Researcher: The target is a quinol monooxygenase from Tsukamurella. Its site combines a strand edge, which offers backbone hydrogen bonds, with helices that mix greasy and charged side chains. How does a minibinder satisfy both?

The target sequence: MTVLVSAVVKPTAEGRAAVREAIATALPLVRQEPGCISYDAAENESEFFFIEQWASPEALKAHSSSPAFTAMVQAIGELLQEPLQVRTGLAL

The starting binder: SARERRRAIIEERLREALERAKEERLSQDEVDRALVEAIKELAEEDPEFSGYRITSIMVSLELPDEITAVVAVSGKDGEFFQFNLTV

Folding the sequences together gives this model.
């Protein structure tokens, strides 16, 4: 059962470029993970956001421990105005 | 080591919060808030954890009878923990 995920990343002004690079590094790696249907990120004037689809809850759970995801979270954690906000849900 | 001790203390607080959240059947947003509060309380109670805070939370309620939480905690001097918890 497909899981949809959205996430918002609000970088500090000083951290914005580094966050962009960390996300850009993660995208191709995460897209190769088992069960990743799509993994996209966008940047607007104030923030970054993710729109993701995973083939199953189990695939998303495995992703949450993946080297690519862990490295990204570690790289950006000190560069955010607030904690990374993630929403997950089963596709209707 | 001191790092391993700190990790264990943080993990215990997160698990306690998740177990209560499961018992109370809290919503995803309520679980998020409970986890943030657990670490905030730890940081307020224990000077060793002053300044420690959650930097990322992903809570999944999609599997039956499980709560999965992935929590990143940043501390002093670049210390960083990621917890992958299921209760």
């Amino acid at each position: 059962m497909t899981v949809l995920v959205s996430a918002v990343v609000k970088p500090t002004a000083e951290g914005r470029a580094a966050v962009r690079e960390a996300i850009a590094t993660a995208l191709p790696l995460v897209r190769q993970e088992p069960g990743c249907i799509s993994y996209d990120a966008a940047e607007n004037e104030s923030e970054f956001f993710f729109i993701e689809q995973w083939a199953s809850p189990e695939a998303l759970k495995a992703h949450s421990s993946s080297p690519a995801f862990t490295a990204m979270v570690q790289a950006i954690g000190e560069l955010l105005q607030e904690p990374l906000q993630v929403r997950t849900g089963l596709a209707l | 080591s001191a790092r391993e001790r700190r990790r264990a203390i943080i993990e215990e607080r997160l698990r306690e919060a998740l177990e209560r959240a499961k018992e109370e059947r809290l919503s995803q947003d309520e679980v998020d808030r409970a986890l943030v509060e657990a670490i905030k309380e730890l940081a307020e109670e224990d000077p060793e954890f002053s300044g420690y805070r959650i930097t990322s939370i992903m809570v999944s309620l999609e599997l039956p009878d499980e709560i999965t939480a992935v929590v990143a905690v940043s501390g002093k001097d670049g210390e960083f923990f990621q917890f992958n918890l299921t209760v």

Modeller: Initially, the binder's first strand pairs with the target's strand at L84, while its second and third strands meet the helices. All structures and binding effects here are predictions, not experimental findings.

Researcher: Each variant is compared with the incumbent, the best design so far. What does I54L+F80Y do, in the binder's first and third strands?

Modeller: It is a poorer predicted binder. Binder L54 rests more fully against target P83, but Y80 keeps only target Q74, where phenylalanine also covered V73. That loss may matter, though neither replacement is isolated.

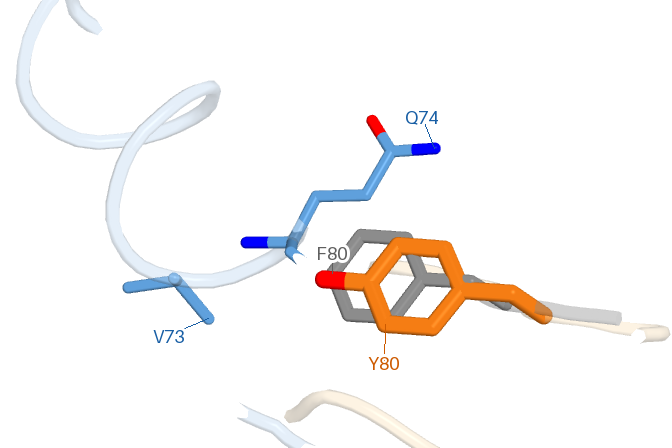
F80Y beside target V73 and Q74, with the old side chain gray, the new orange and target residues blue, as in all close-ups. Throughout, dashed lines are the polar contacts of just the one model drawn; the text goes by what most predictions agree on, which may be fewer bonds.

Researcher: And Q28W, in the binder's second helix?

Modeller: Predicted affinity decreases. Tryptophan leans on target R87 but gives up glutamine's hydrogen bond to T88. Binder E62 also loses its bonds to target T88 and G89, suggesting that the bulk disturbs a polar network.

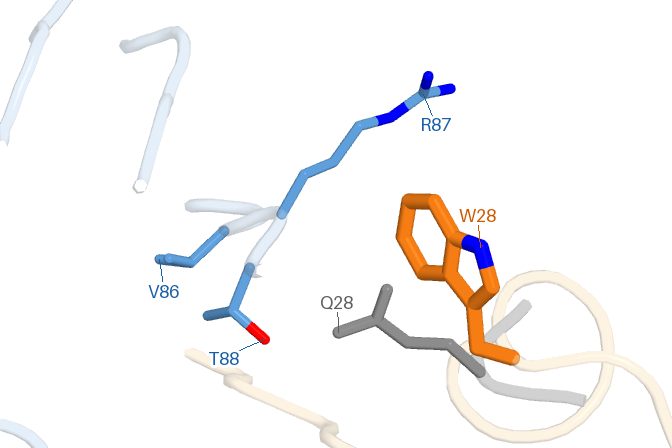
Q28W with target V86, R87 and T88.

Researcher: What about L63N, in a binder loop?

Modeller: Predicted affinity is essentially unchanged. Leucine's contact with target P57 disappears, as do binder E62's hydrogen bonds to target T88 and G89, so these appear dispensable.

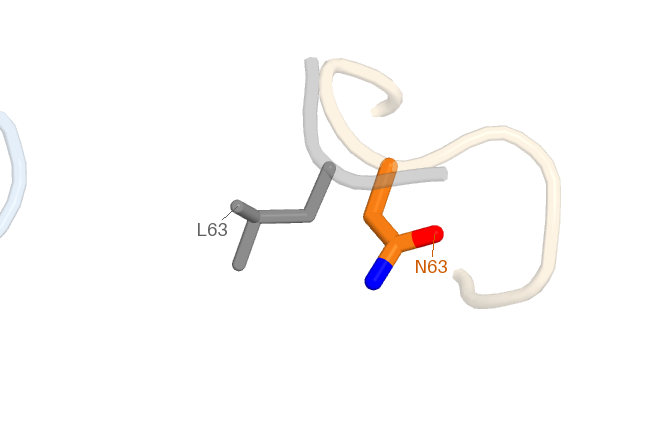
L63N, with the old binder overlaid on the new pose and no target residue near enough to draw.

Researcher: And L63Q+S74L, which involves the second strand too?

Modeller: It is computed to be neutral. Binder Q63 also leaves target P57, while L74 trades serine's hydrogen bond to target E78 for packing against G77 and E78. The starting design remains the incumbent.

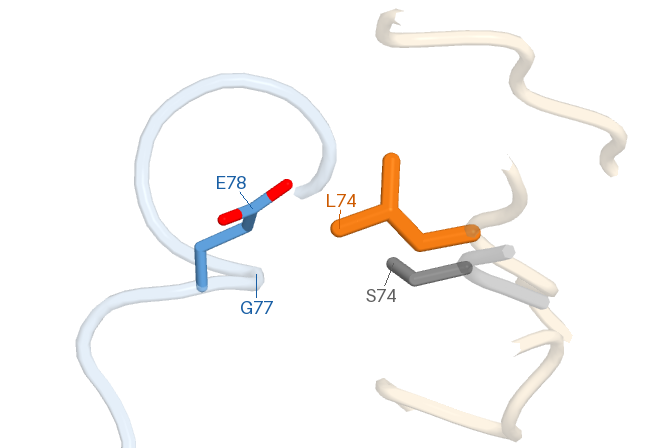
S74L with target G77 and E78.

Researcher: How does S56A fare, in the first strand?

Modeller: It is computed to be favorable and becomes the incumbent. Both side chains sit against target L84, so the contacts offer no explanation. Plausibly, a methyl group suits that greasy neighbor better than a hydroxyl, which is costly to bury without a partner.

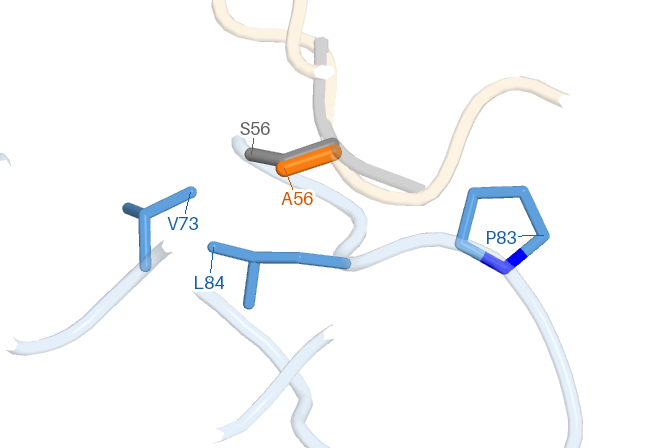
S56A with target V73, P83 and L84.

Researcher: What about E62L+G75S, in the loop and second strand?

Modeller: Predicted affinity increases, and both carry forward. Binder L62 gives up glutamate's hydrogen bonds, keeps its packing on target P57, T88, G89 and L90, and reaches V3. Position 75 only grazes target E78 either way, and binder Q28 switches from target T88 to the V86 backbone. Leucine seems suited to this largely nonpolar patch, but the credit cannot be divided.

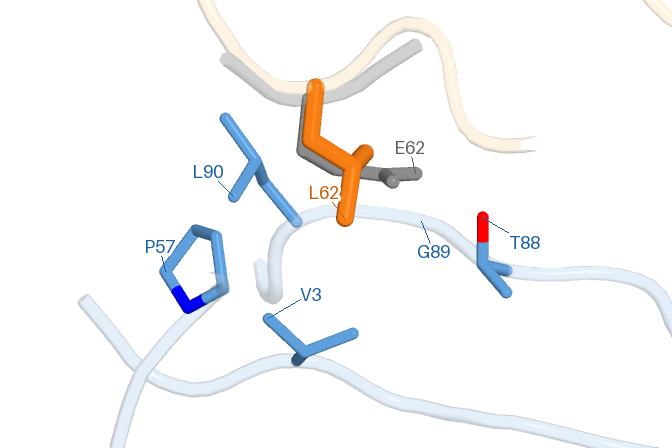
E62L with target V3, P57, T88, G89 and L90.

Researcher: And T68D, in the second strand?

Modeller: This is a better predicted binder and takes over as incumbent. Threonine simply lay against target K61, whereas aspartate adds a salt bridge, the likely source of the gain. Binder V70 and Q82 also pick up target F69.

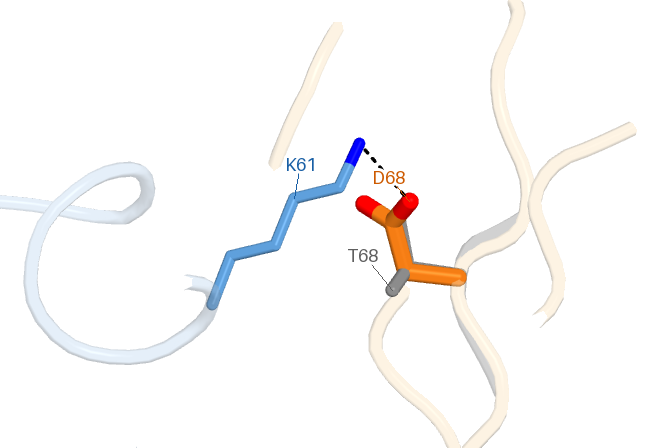
T68D with target K61.

Researcher: What happens with T55W, in the first strand?

Modeller: Predicted affinity decreases sharply. Tryptophan keeps the backbone bond to target L84 and extends its packing from G77 to E78 and L80. However, binder M58 loses target T88, V70 loses target F69, and Q82 loses its bond to target S64. The ring may be levering the sheet out of position.

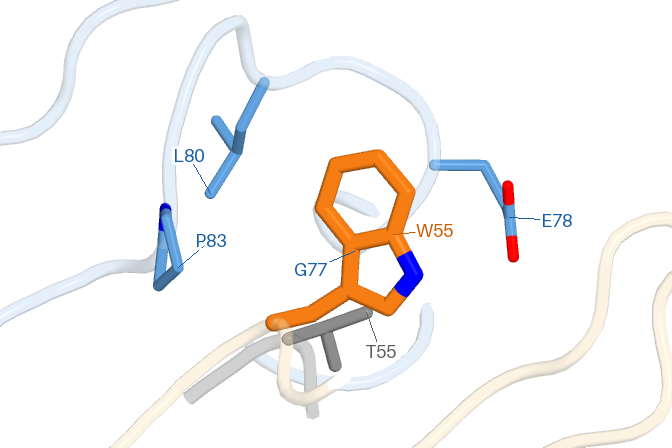
T55W with target G77, E78, L80 and P83.

Researcher: And L63D+N84P, in the loop and third strand?

Modeller: The pair is computed to be unfavorable. Binder D63 leaves target P57, and P84 forfeits asparagine's hydrogen bonds to target S64 and S65. Since losing P57 was tolerated earlier, proline is the likelier cause, although the added charge could contribute.

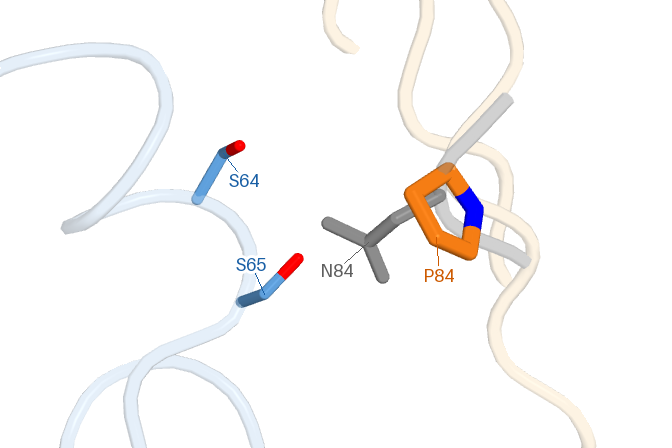
N84P with target S64 and S65.

Researcher: What about D29A+F80W, in the second helix and third strand?

Modeller: Predicted affinity holds steady, so the incumbent stays. Binder A29 loses aspartate's salt bridge to target R87, while W80 adds target T70 to V73 and Q74. The effects may cancel, or both may be small.

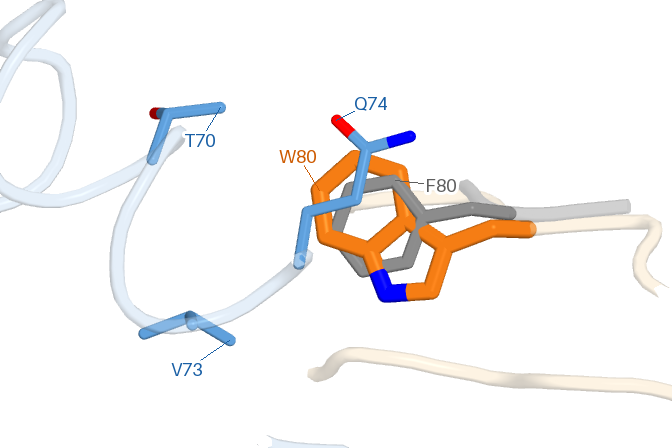
F80W with target T70, V73 and Q74.

Researcher: And A56H+N84E, in the first and third strands?

Modeller: This is a far poorer predicted binder. Binder H56 reaches beyond target L84 to F69 and V73, but binder I57 loses its backbone bond to L84. Binder E84 keeps target S65 and loses S64. Histidine may pry the paired strands apart, though either replacement could be responsible.

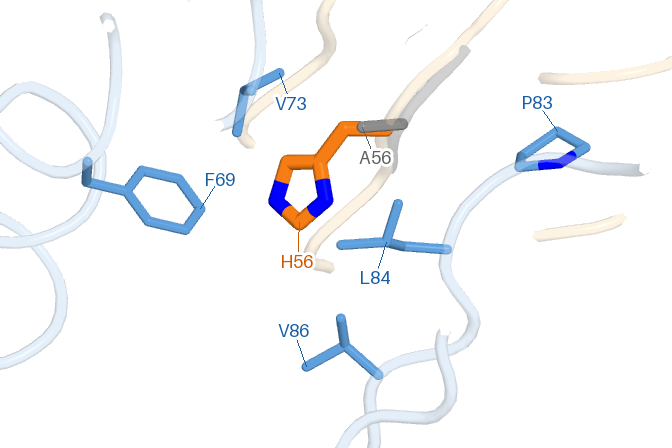
A56H with target F69, V73, P83, L84 and V86.

Researcher: What does I57L do, in the first strand?

Modeller: It is computed to be neutral and is not kept. Either residue bonds to target L84 through the backbone, which this swap leaves intact.

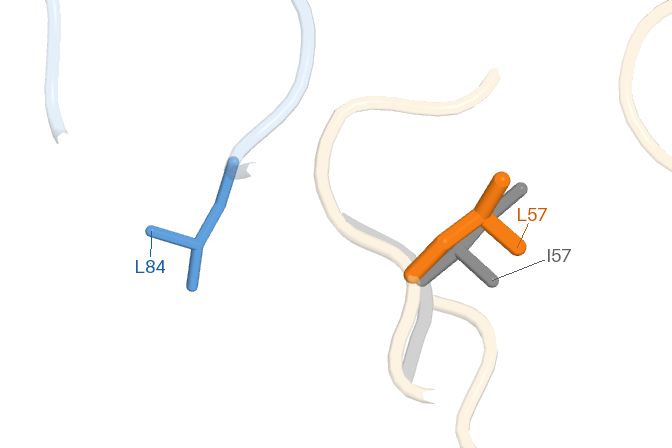
I57L with target L84.

Researcher: And L61Q+S74Q, in the loop and second strand?

Modeller: Predicted affinity increases, making this the incumbent. Position 61 has no lasting target contact before or after. Binder Q74 brushes target V73, Q74, G77 and E78, where serine only brushed E78. Elsewhere, binder S60 gains a hydrogen bond to target T88, F80 reaches target T70, and Q28 releases target V86. The benefit may be indirect and cannot be assigned to either replacement.

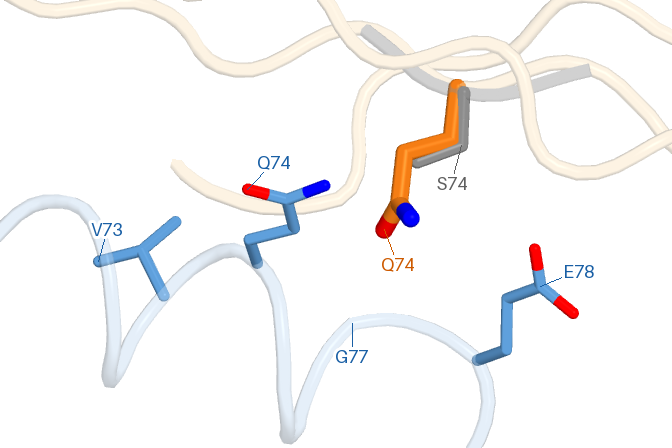
Binder S74Q with target V73, Q74, G77 and E78.

Researcher: What about D32N+V59I, in the second helix and first strand?

Modeller: It is computed to be unfavorable. Binder N32 moves onto target Q85, and I59 forms a backbone hydrogen bond to target T88, which valine only grazed. Meanwhile, binder M58 and S60 lose T88, and L62 loses target V3.

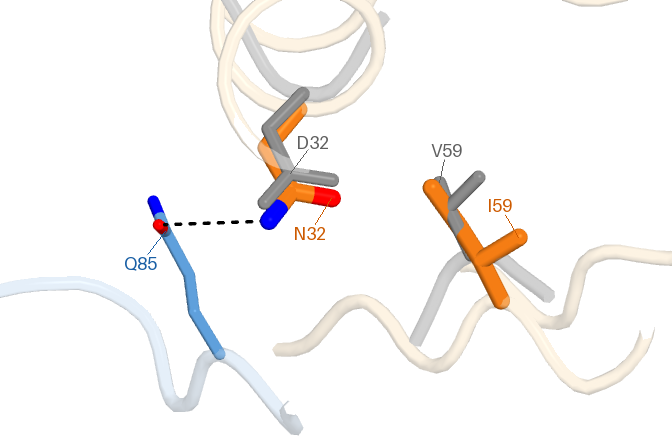
V59I and D32N with target Q85.

Researcher: And R3S+V59I, which involves the first helix?

Modeller: Predicted affinity decreases. Binder position 3 makes no sustained target contact with either side chain. The same losses at target T88 and V3 recur, pointing toward the shared isoleucine.

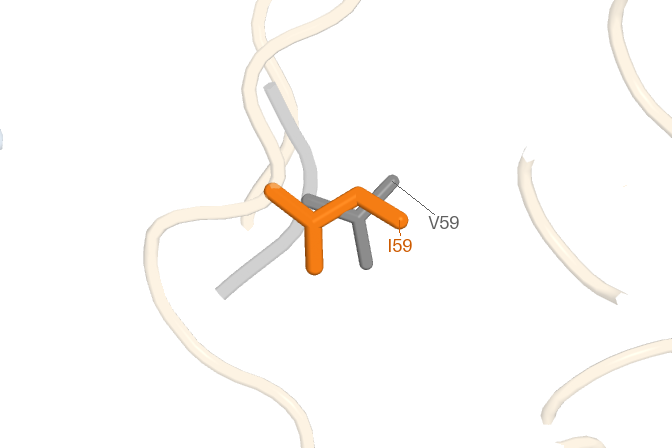
V59I, with no target residue near enough to draw.

Researcher: How does D32N+I57L compare?

Modeller: It is an equivalent predicted binder and is not adopted. Binder N32 drops aspartate's faint contact with target Q85, while L57 preserves the backbone bonds to target L84 and V86.

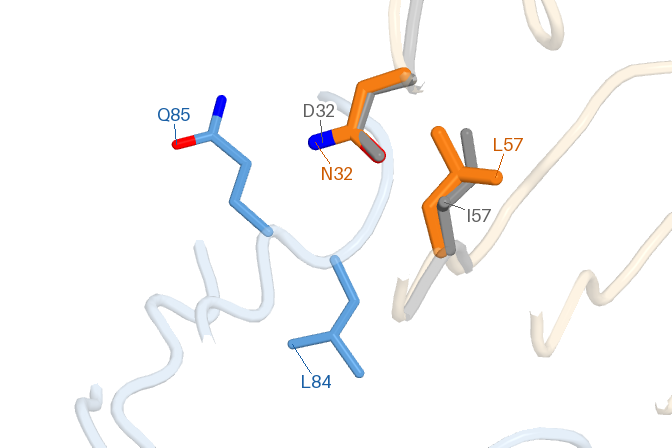
I57L and D32N with target L84 and Q85.

Researcher: And V59I alone?

Modeller: It is a poorer predicted binder, which can account for both earlier pairs containing it. Despite the new backbone bond to target T88, binder M58 and S60 again lose that residue, and L62 loses target V3. The extra carbon apparently shifts the end of the strand.

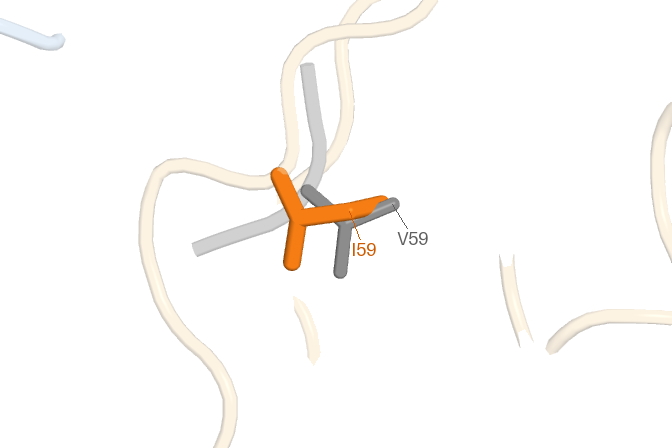
V59I, without any target residue in drawing range.

Researcher: What about Q82P, in the third strand?

Modeller: It is computed to be strongly unfavorable. Glutamine hydrogen-bonds to target T70 and the S64 backbone, and lies against F69 and T70. Proline keeps none of this, and binder N84 also loses the S64 backbone. Lacking a backbone NH, proline may additionally disrupt the binder's sheet.

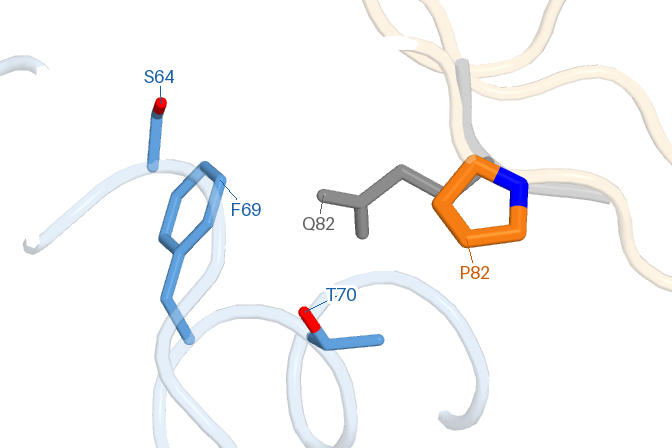
Q82P with target S64, F69 and T70.

Researcher: And D32N alone?

Modeller: Predicted affinity is about the same. Either side chain only skims target Q85, so this charge seems unimportant. Binder Q28 gains a bond to the target T88 backbone without evident benefit.

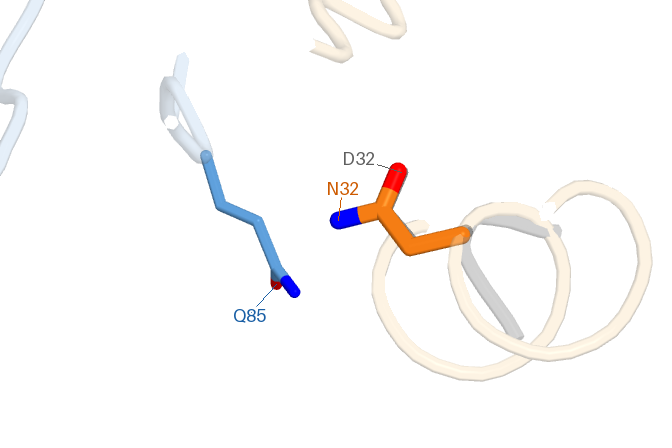
D32N with target Q85.

Researcher: Which design is best overall?

Modeller: The incumbent carrying S56A+L61Q+E62L+T68D+S74Q+G75S. It is a far better predicted binder than the start, and its interface is modelled with confidence.

The final sequence: SARERRRAIIEERLREALERAKEERLSQDEVDRALVEAIKELAEEDPEFSGYRITAIMVSQLLPDEIDAVVAVQSKDGEFFQFNLTV

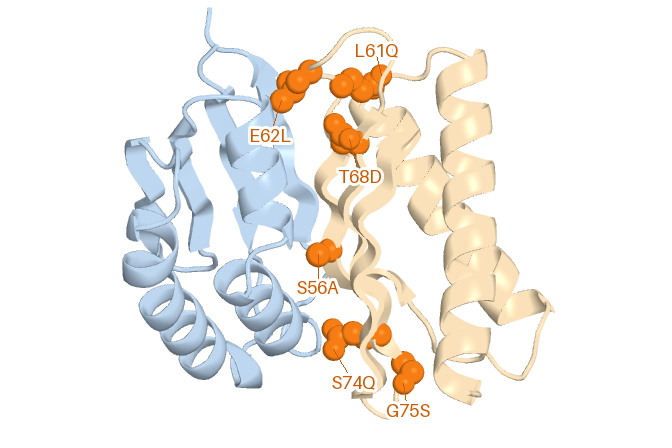
The final complex, with the target pale blue, the binder pale orange and changed side chains as orange spheres.

Researcher: So what does this target want from a binder?

Modeller: The predictions favor intact backbone pairing from binder T55 and I57 to target L84 and V86. Along that binder strand, they prefer compact side chains: threonine at 55, alanine at 56 and valine at 59. Around target T88, the best design places M58 for packing and Q28 and S60 for hydrogen bonds, with L62 covering the neighboring nonpolar patch.

Against the target's helices, they favor aspartate at binder 68 for target K61, an aromatic ring at 80 over target V73 and Q74, and amides at 82 and 84 for target S64, S65 and T70. The glutamines at binder 61 and 74 are supported only as a pair, while 32 and 63 tolerate uncharged polar replacements.

They disfavor tryptophan at binder 28 or 55, proline in the third strand, and probably bulk at 56. Added contacts tend not to help when they displace the strand pairing or the surrounding interactions.